# A nanobody interface with the YlxP-like protein of Gracilibacillus

The target is the YlxP-like protein from Gracilibacillus, or possibly one domain of it: MVVYAEVELLLYEPYSLKDKRSILSRLKNQLHKQLNVAVSEIDFQDIWQRSRLAIVTVSSSKDISEKIIQQAIDLIDSFLEVERTITNVEVR

The starting binder is a nanobody (VHH): QVQLQESGGGLVQAGGSLRLSCTTSGFTFSDYDISWFRQAPGEEREFVGAIFRKSGRTDYADSVKGRFTISRDNAKNTFYLQMNSLKTEDTAVYYCAKPGRWYSTTRAEEYDYWGQGTQVTVSS

Modelled complex:
């Protein structure tokens, strides 16, 4: 069962595009370290203050996959450098 | 326990302005995004815009961008929707809504708590 999320982020006061990428790299590394998810930035790559991440997981059940996505969202919410804004989650 | 109450609706001529209020209680005001939706007769609820809890930044549906502004007053536990340059197409019942714990989304079905709605009617 596949669960897919698109998560938009506002980044608080990055100093540069390089700083944005560093913040996102740390976030993606923590997601990969803690959870069975694939993550990619799919929009706003050239905008300092914005990002849209695609996050996906697969497991034997819808409930397990939804829990993994929820854990990914909770991890994102723990980052002080970002604010999670529009979030859309789909079962596929 | 959680309550949202809209007010400020009414009849207004096209080109006019109206300010809606959403008074909230039963939750910590600054911990949640708030969204505005609207519903015209025979239509599904349509996303209008949202204000995000940490930054206070806003996002809007394309149909209202540039005409509508969402704001908040933390001291009064109140969110506002300022509607300018109103069109007959803006006629609807307007709702404020609080998202579920994990989602802030353009899809109405993902919202846990809704106000009763306030009617806005724009005449030509």
């Amino acid at each position: 069962m596949v669960v897919y999320a698109e998560v938009e982020l506002l980044l608080y006061e990055p100093y540069s595009l390089k700083d944005k990428r560093s913040i996102l790299s740390r976030l993606k590394n923590q997601l990969h370290k803690q959870l069975n998810v694939a993550v990619s930035e799919i929009d706003f790559q050239d905008i300092w203050q914005r990002s849209r991440l695609a996050i996906v997981t697969v497991s034997s059940s819808k409930d397990i996959s939804e829990k993994i996505i929820q854990q990914a969202i909770d991890l994102i919410d723990s980052f002080l450098e970002v604010e999670r804004t529009i979030t859309n989650v789909e079962v596929r | 326990q959680v309550q949202l109450q809209e007010s400020g609706g009414g009849l207004v001529q096209a080109g006019g302005s109206l300010r809606l209020s959403c008074t909230t209680s039963g939750f910590t005001f600054s911990d949640y995004d708030i969204s505005w939706f609207r519903q015209a007769p025979g239509e599904e609820r349509e996303f209008v815009g949202a204000i995000f809890r940490k930054s206070g930044r806003t996002d809007y549906a394309d149909s209202v961008k540039g005409r509508f502004t969402i704001s908040r007053d933390n001291a009064k536990n109140t969110f506002y929707l300022q509607m300018n340059s109103l069109k007959t197409e803006d006629t609807a019942v307007y709702y404020c809504a609080k998202p579920g714990r994990w989602y802030s989304t353009t899809r109405a079905e993902e919202y846990d708590y809704w106000g009763q709605g306030t009617q806005v009617t724009v005449s030509s």

The site centers on target strand residues Val82 to Asn88, flanked by Glu8, Leu10 and Tyr12 and by a helix carrying Gln70 and Ile73. The nanobody's CDR2 loop meets target Leu10, Tyr12, Glu83, Thr85 and Ile86, while CDR3 reaches the helix and target Arg84, Thr87 and Asn88. All structures and binding effects described here are computed, not measured.

Numbering is sequential along each chain and follows no antibody scheme, and residues belong to the binder unless identified as the target's. Each candidate is made from, and compared with, the best design so far, called the parent.

## CDR2 and CDR3 along the target strand

The first candidate, S104D/T105S, alters Ser104, which pairs backbone to backbone with target Thr87, and Thr105, which hydrogen-bonds to target Asn88. It is predicted to destabilize the complex severely, and no reliable binding geometry emerges. A carboxylate may be costly to desolvate against the strand, although the two edits are not separated.

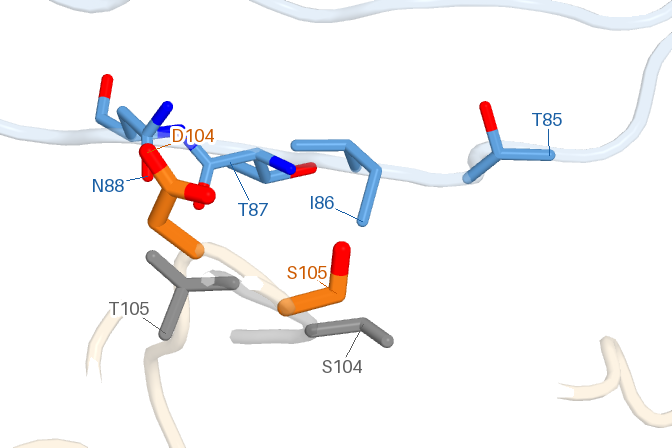
S104D/T105S laid onto the parent's pose, with old side chains in gray, new ones in orange, and target Thr85, Ile86, Thr87 and Asn88 in blue. These views use one predicted model apiece and draw its polar contacts as dashes; only those that persist from model to model count as bonds in the text.

F52V/Y103N replaces two aromatic residues. Phe52 rests against target Thr85 and Ile86, whereas Tyr103 only grazes target Arg84 and Thr87. The calculation disfavors the pair and cannot place the binder with confidence. Valine plausibly covers too little of the surface beneath the phenyl ring, but losing the tyrosine may also count.

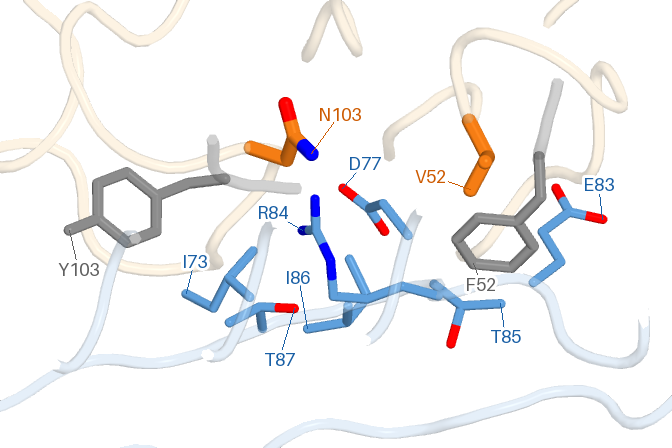
F52V/Y103N beside target Ile73, Asp77 and the stretch from Glu83 to Thr87.

In R57Y/S104T, the edited residues are Arg57, which lies against target Leu10, and Ser104, the backbone partner of target Thr87. This candidate is predicted to bind more tightly and becomes the parent. Tyr57 spans target Leu10 and Thr85, while Thr104 contacts target Asn88 and hydrogen-bonds to the backbone of target Val89. Pairing with target Thr87 now falls to Thr105. A ring probably suits the partly nonpolar patch, and threonine generally suits extended backbones, so either edit could contribute.

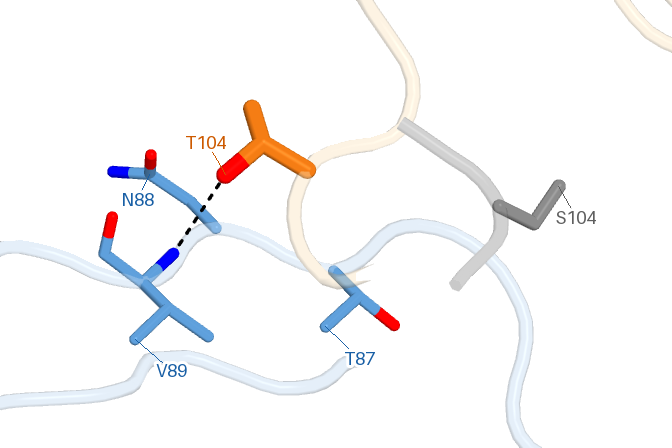
S104T near target Thr87, Asn88 and Val89, with the earlier binder laid onto the candidate's pose.

F29S/T105S changes Phe29, a CDR1 residue with no persistent target contact, and Thr105, which bonds to the backbone of target Thr87. The edits are predicted to be tolerated, with no clear gain, and the parent is retained. The binder shifts, and Ser105 bonds to target Asn88. Framework Phe47 replaces Asp59 against target Ile86 and Trp102 meets target Arg84, while CDR2 gives up contacts with target Tyr12 and Glu83. These exchanges appear to cancel.

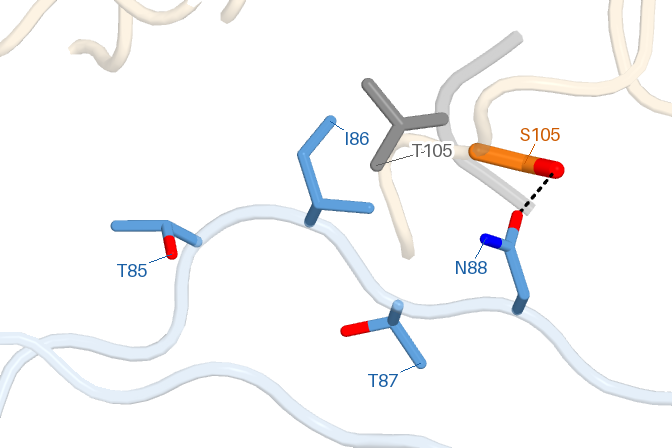
T105S with target Thr85, Ile86, Thr87 and Asn88.

R101S/T105R removes an arginine that brushes target Gln70 and puts another in place of Thr105, the partner of target Thr87. The combination is predicted to be highly damaging, leaving no dependable pose. Since serine is accepted at 105, a likely explanation is that arginine is too bulky for so close an approach to the strand.

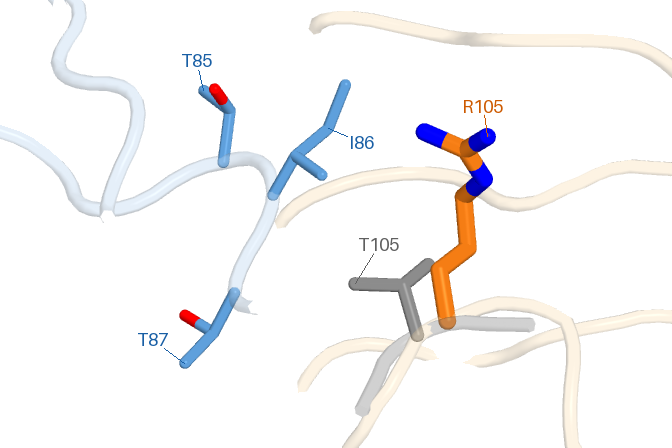
T105R alongside target Thr85, Ile86 and Thr87.

## CDR2 and the surface around target Glu83

F52Q/Y57I exchanges the ring of Phe52, over target Thr85 and Ile86, and that of Tyr57, over target Leu10 and Thr85. Binding is predicted to be much weaker, and the binder's position becomes uncertain. The rings may form a continuous cover that polar glutamine and branched isoleucine cannot reproduce.

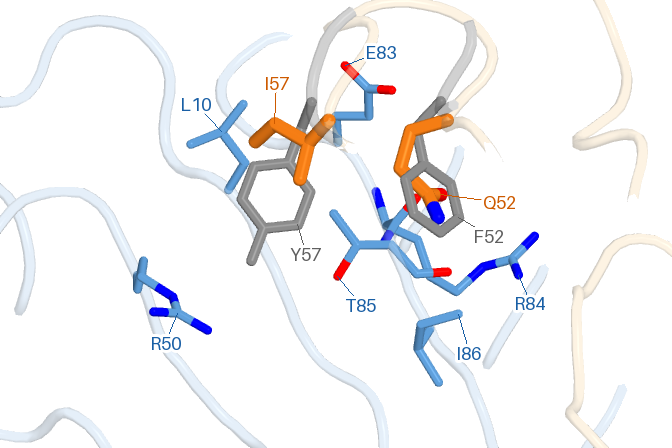
F52Q/Y57I with target residues including Leu10, Thr85 and Ile86.

The next candidate is S55N/Y57R. Ser55 hydrogen-bonds to target Glu83 through both backbone and hydroxyl, and Tyr57 covers target Leu10 and Thr85. The calculation strongly disfavors this design and finds no convincing arrangement. Arg57 is compatible with a defined pose in the starting design, which suggests that disturbing the compact serine contact adds to any cost of the reversion.

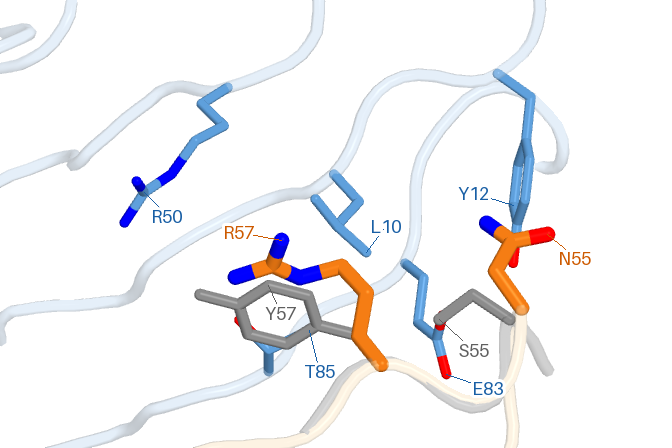
S55N/Y57R laid onto the parent's pose, near target Leu10, Tyr12, Glu83 and Thr85.

K54Q/R107L removes two positive charges. Lys54 lies along target Tyr12 and Glu83 and bonds to the latter through its backbone, while Arg107 makes only glancing contact with target Val89. The edits are expected to hurt. Gln54 preserves the interactions with target Glu83 but not Tyr12, and Leu107 has no lasting partner. Losing a positive charge near the glutamate is one plausible cause.

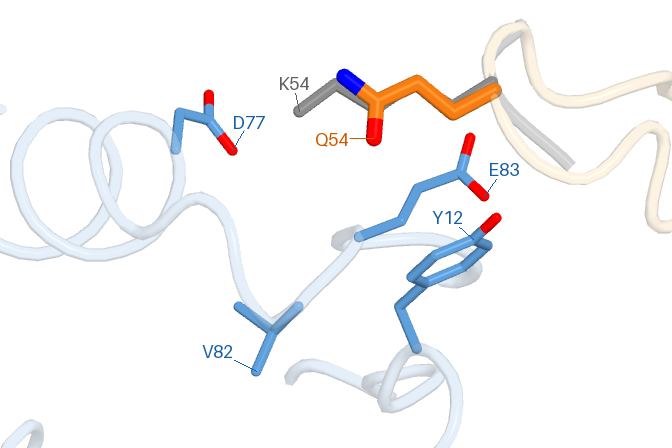
K54Q with target Tyr12, Asp77, Val82 and Glu83.

F52L/T104Y involves both loops: Phe52 sits on target Thr85 and Ile86, and Thr104 engages target Asn88 and Val89. A large destabilization is predicted, with no trustworthy pose to inspect. Tyrosine may crowd the strand at 104, and leucine, though hydrophobic, lacks the flat face of phenylalanine.

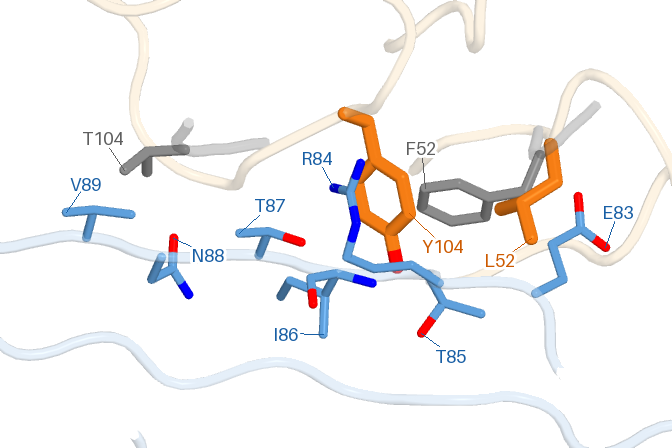
F52L/T104Y along target residues Glu83 to Val89.

With S55Y/R101N, the changes fall on Ser55, bonded to target Glu83, and Arg101, at the fringe of target Gln70. The candidate is predicted to bind more weakly. Tyr55 keeps the backbone bond to target Glu83, leans on target Tyr12 and Glu83, and bonds to the backbone of target Leu80; Asn101 makes no stable contact. In the shifted pose, Arg53 forms a salt bridge with target Asp77 but also nears the positive target Arg84, and Tyr57 leaves target Thr85. The new contacts apparently fail to repay the lost serine hydroxyl bond and the disturbed packing.

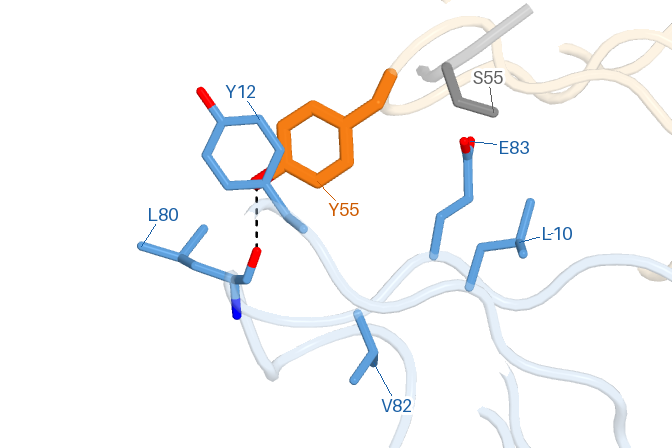
S55Y among target Leu10, Tyr12, Leu80, Val82 and Glu83.

K54V/Y103T replaces Lys54, which contacts target Tyr12 and Glu83, and Tyr103, which skims target Thr87 and Val89. It is disfavored by the calculation. Val54 holds target Glu83 but not Tyr12, Thr103 bonds to target Arg84, and Arg101 gains a salt bridge with target Glu66. Meanwhile, Arg53 loses its bond to target Glu83, and Asp59 approaches the like-charged target Glu8. As with glutamine, the missing lysine charge may matter, though the rearrangement obscures the cause.

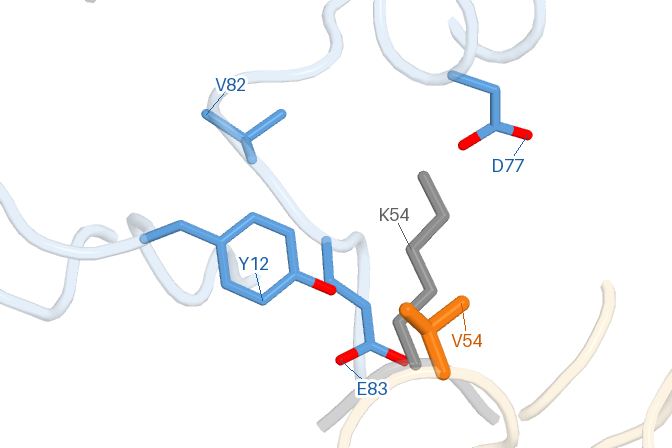
K54V next to target Tyr12, Asp77, Val82 and Glu83.

R53N/Y57N puts asparagine in place of Arg53, whose backbone bonds to target Glu83, and Tyr57, which rests on target Leu10 and Thr85. This is expected to hurt greatly, and the modelled complex is unreliable. Asparagine could in principle keep a backbone bond, so suspicion falls more on the lost aromatic surface.

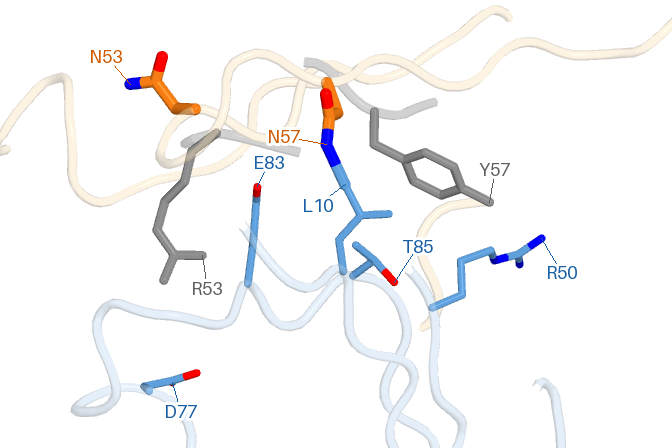
R53N/Y57N with target Leu10, Arg50, Asp77, Glu83 and Thr85.

K54Y/Y57E edits the lysine beside target Tyr12 and Glu83 and the tyrosine over target Leu10 and Thr85. The pair is predicted to be severely damaging, and no credible pose results. It makes CDR2 more negative near an acidic target residue and offers a carboxylate to a leucine, both probably poor matches.

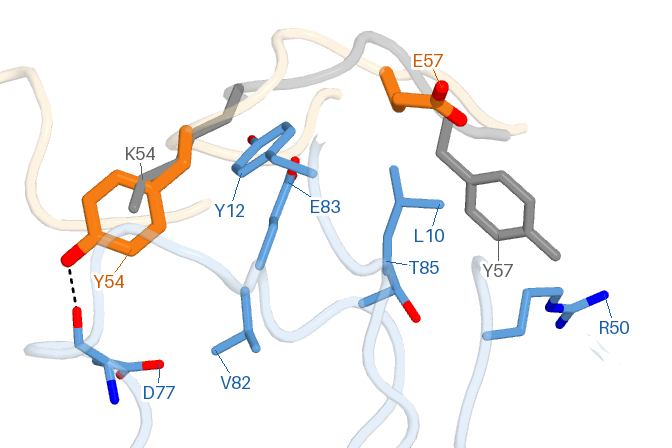
K54Y/Y57E with target residues including Leu10, Tyr12, Glu83 and Thr85.

## The contact loops and their periphery

F29S/W102S/T105S changes Phe29 and Trp102, neither of which contacts the target consistently in this parent, and Thr105, bonded to the backbone of target Thr87. It is predicted to stabilize the complex, and all three edits pass into the new parent. Ser102 hydrogen-bonds to target Gln70 and, through its backbone, to target Arg84. Ser105 bonds to target Asn88, Phe47 meets target Ile86 and Tyr103 settles on target Thr87, although Lys54 leaves target Tyr12. Because F29S/T105S is neutral on the same parent, W102S accounts for the difference in this background. The small polar residue probably lets CDR3 sit more snugly beside the helix.

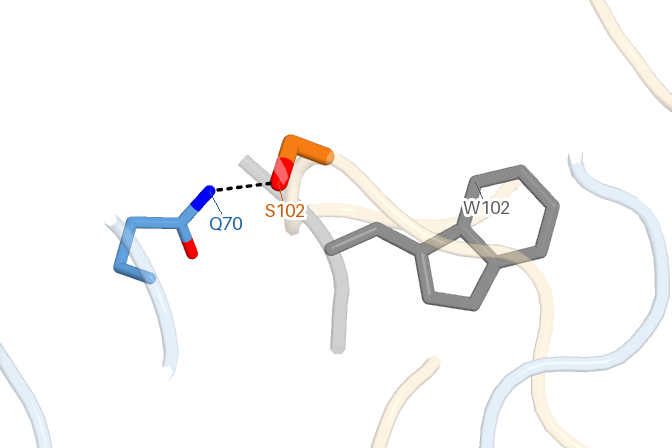
W102S with target Gln70.

F52Y/T106G adds a hydroxyl to the ring lying on target Thr85 and Ile86, and removes the side chain of Thr106, which touches target Ile86 and hydrogen-bonds to target Asn88. The calculation disfavors it heavily and yields no well-defined complex. Glycine sacrifices side-chain contacts and may loosen the loop, while the added hydroxyl may be hard to bury.

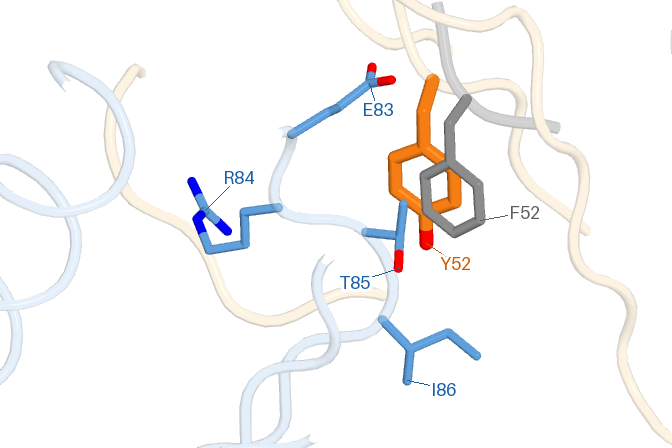
F52Y beside target Glu83, Arg84, Thr85 and Ile86.

K54H/Y57S/S105L alters Lys54 at target Glu83, Tyr57 at target Leu10, Thr85 and now Arg50, and Ser105 at target Asn88. Far weaker binding is predicted, without a reliable geometry. The candidate gives up a dependable positive charge, a ring at 57 and a small hydrogen-bonding residue at 105, any of which could be responsible.

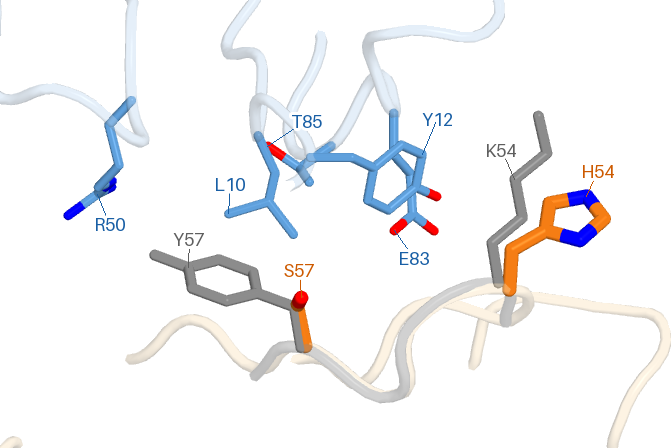
K54H/Y57S laid onto the parent's pose, near target Leu10, Tyr12, Arg50, Glu83 and Thr85.

I34M/E110D changes Ile34 in CDR1 and Glu110 in CDR3, both without sustained target contact. The pair is predicted to be advantageous and is carried forward. Neither new residue engages the target. Elsewhere, Ser105 trades its hydrogen bond to target Asn88 for packing, and Tyr103 loses contact with target Ile73. These contacts do not explain the gain, though an indirect effect on loop shape is possible.

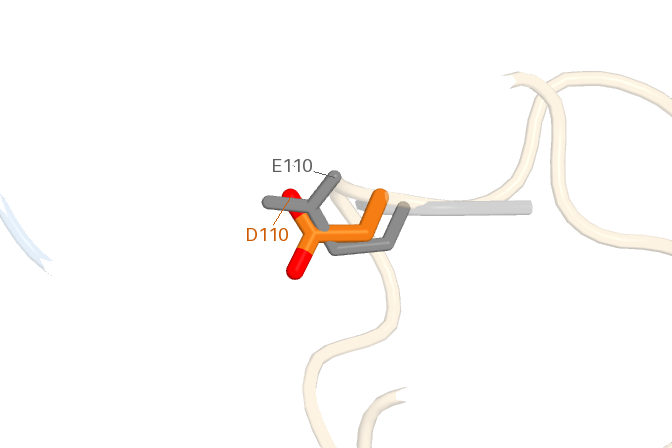
E110D, with no target residue near enough to be drawn.

Y57F/D59T removes the hydroxyl from Tyr57, over target Leu10 and Thr85, and the charge from Asp59, near target Glu8. It is predicted to be tolerated, with essentially no change, so the parent stands. Phe57 keeps the ring's contacts and adds target Arg50, while Thr59 touches target Ile86. The ring thus seems more important than its hydroxyl, and relieving the like-charge pairing brings no evident benefit in this combination.

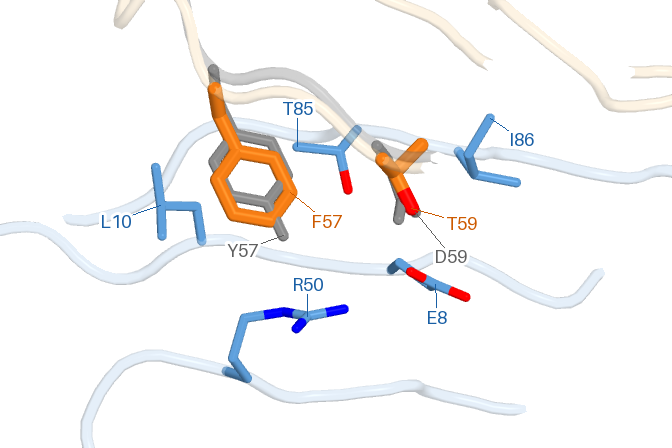
Y57F/D59T with target Glu8, Leu10, Arg50, Thr85 and Ile86.

## The interface as a whole

The best design overall carries F29S/I34M/R57Y/W102S/S104T/T105S/E110D: QVQLQESGGGLVQAGGSLRLSCTTSGFTSSDYDMSWFRQAPGEEREFVGAIFRKSGYTDYADSVKGRFTISRDNAKNTFYLQMNSLKTEDTAVYYCAKPGRSYTSTRAEDYDYWGQGTQVTVSS

The calculation strongly favors it over the starting nanobody, although confidence in its modelled interface is only moderate.

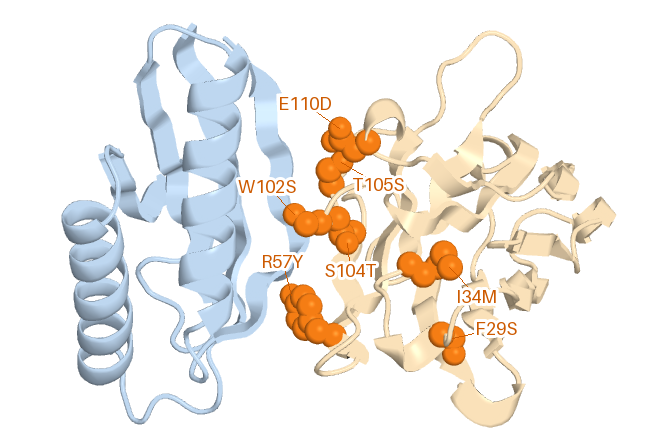
The final complex, with the target in pale blue, the binder in pale orange and side chains that differ from the start as orange spheres.

The predictions favor a binder that follows the target strand from Glu83 to Val89, combining aromatic packing with close hydrogen bonds. Because every candidate carries several edits, preferences at single positions remain inferences. Over target Leu10, Thr85 and Ile86, the favored residues are phenylalanine at 52 and tyrosine or phenylalanine at 57, supported by framework Phe47. At target Glu83, they are a positively charged Lys54 and a compact Ser55.

In CDR3, the predictions favor small hydroxyl-bearing residues: Ser102 toward target Gln70, Thr104 pairing with the backbone of target Thr87, serine or threonine at 105, and Thr106 against target Ile86 and Asn88. Tyr103 and Arg107 extend the interface to target Val89. The changes to avoid, on these predictions, are replacing Phe52, removing the ring at 57 or the charge at 54, enlarging Ser55, stripping the side chain from 106, and placing bulky or charged residues at 104 or 105.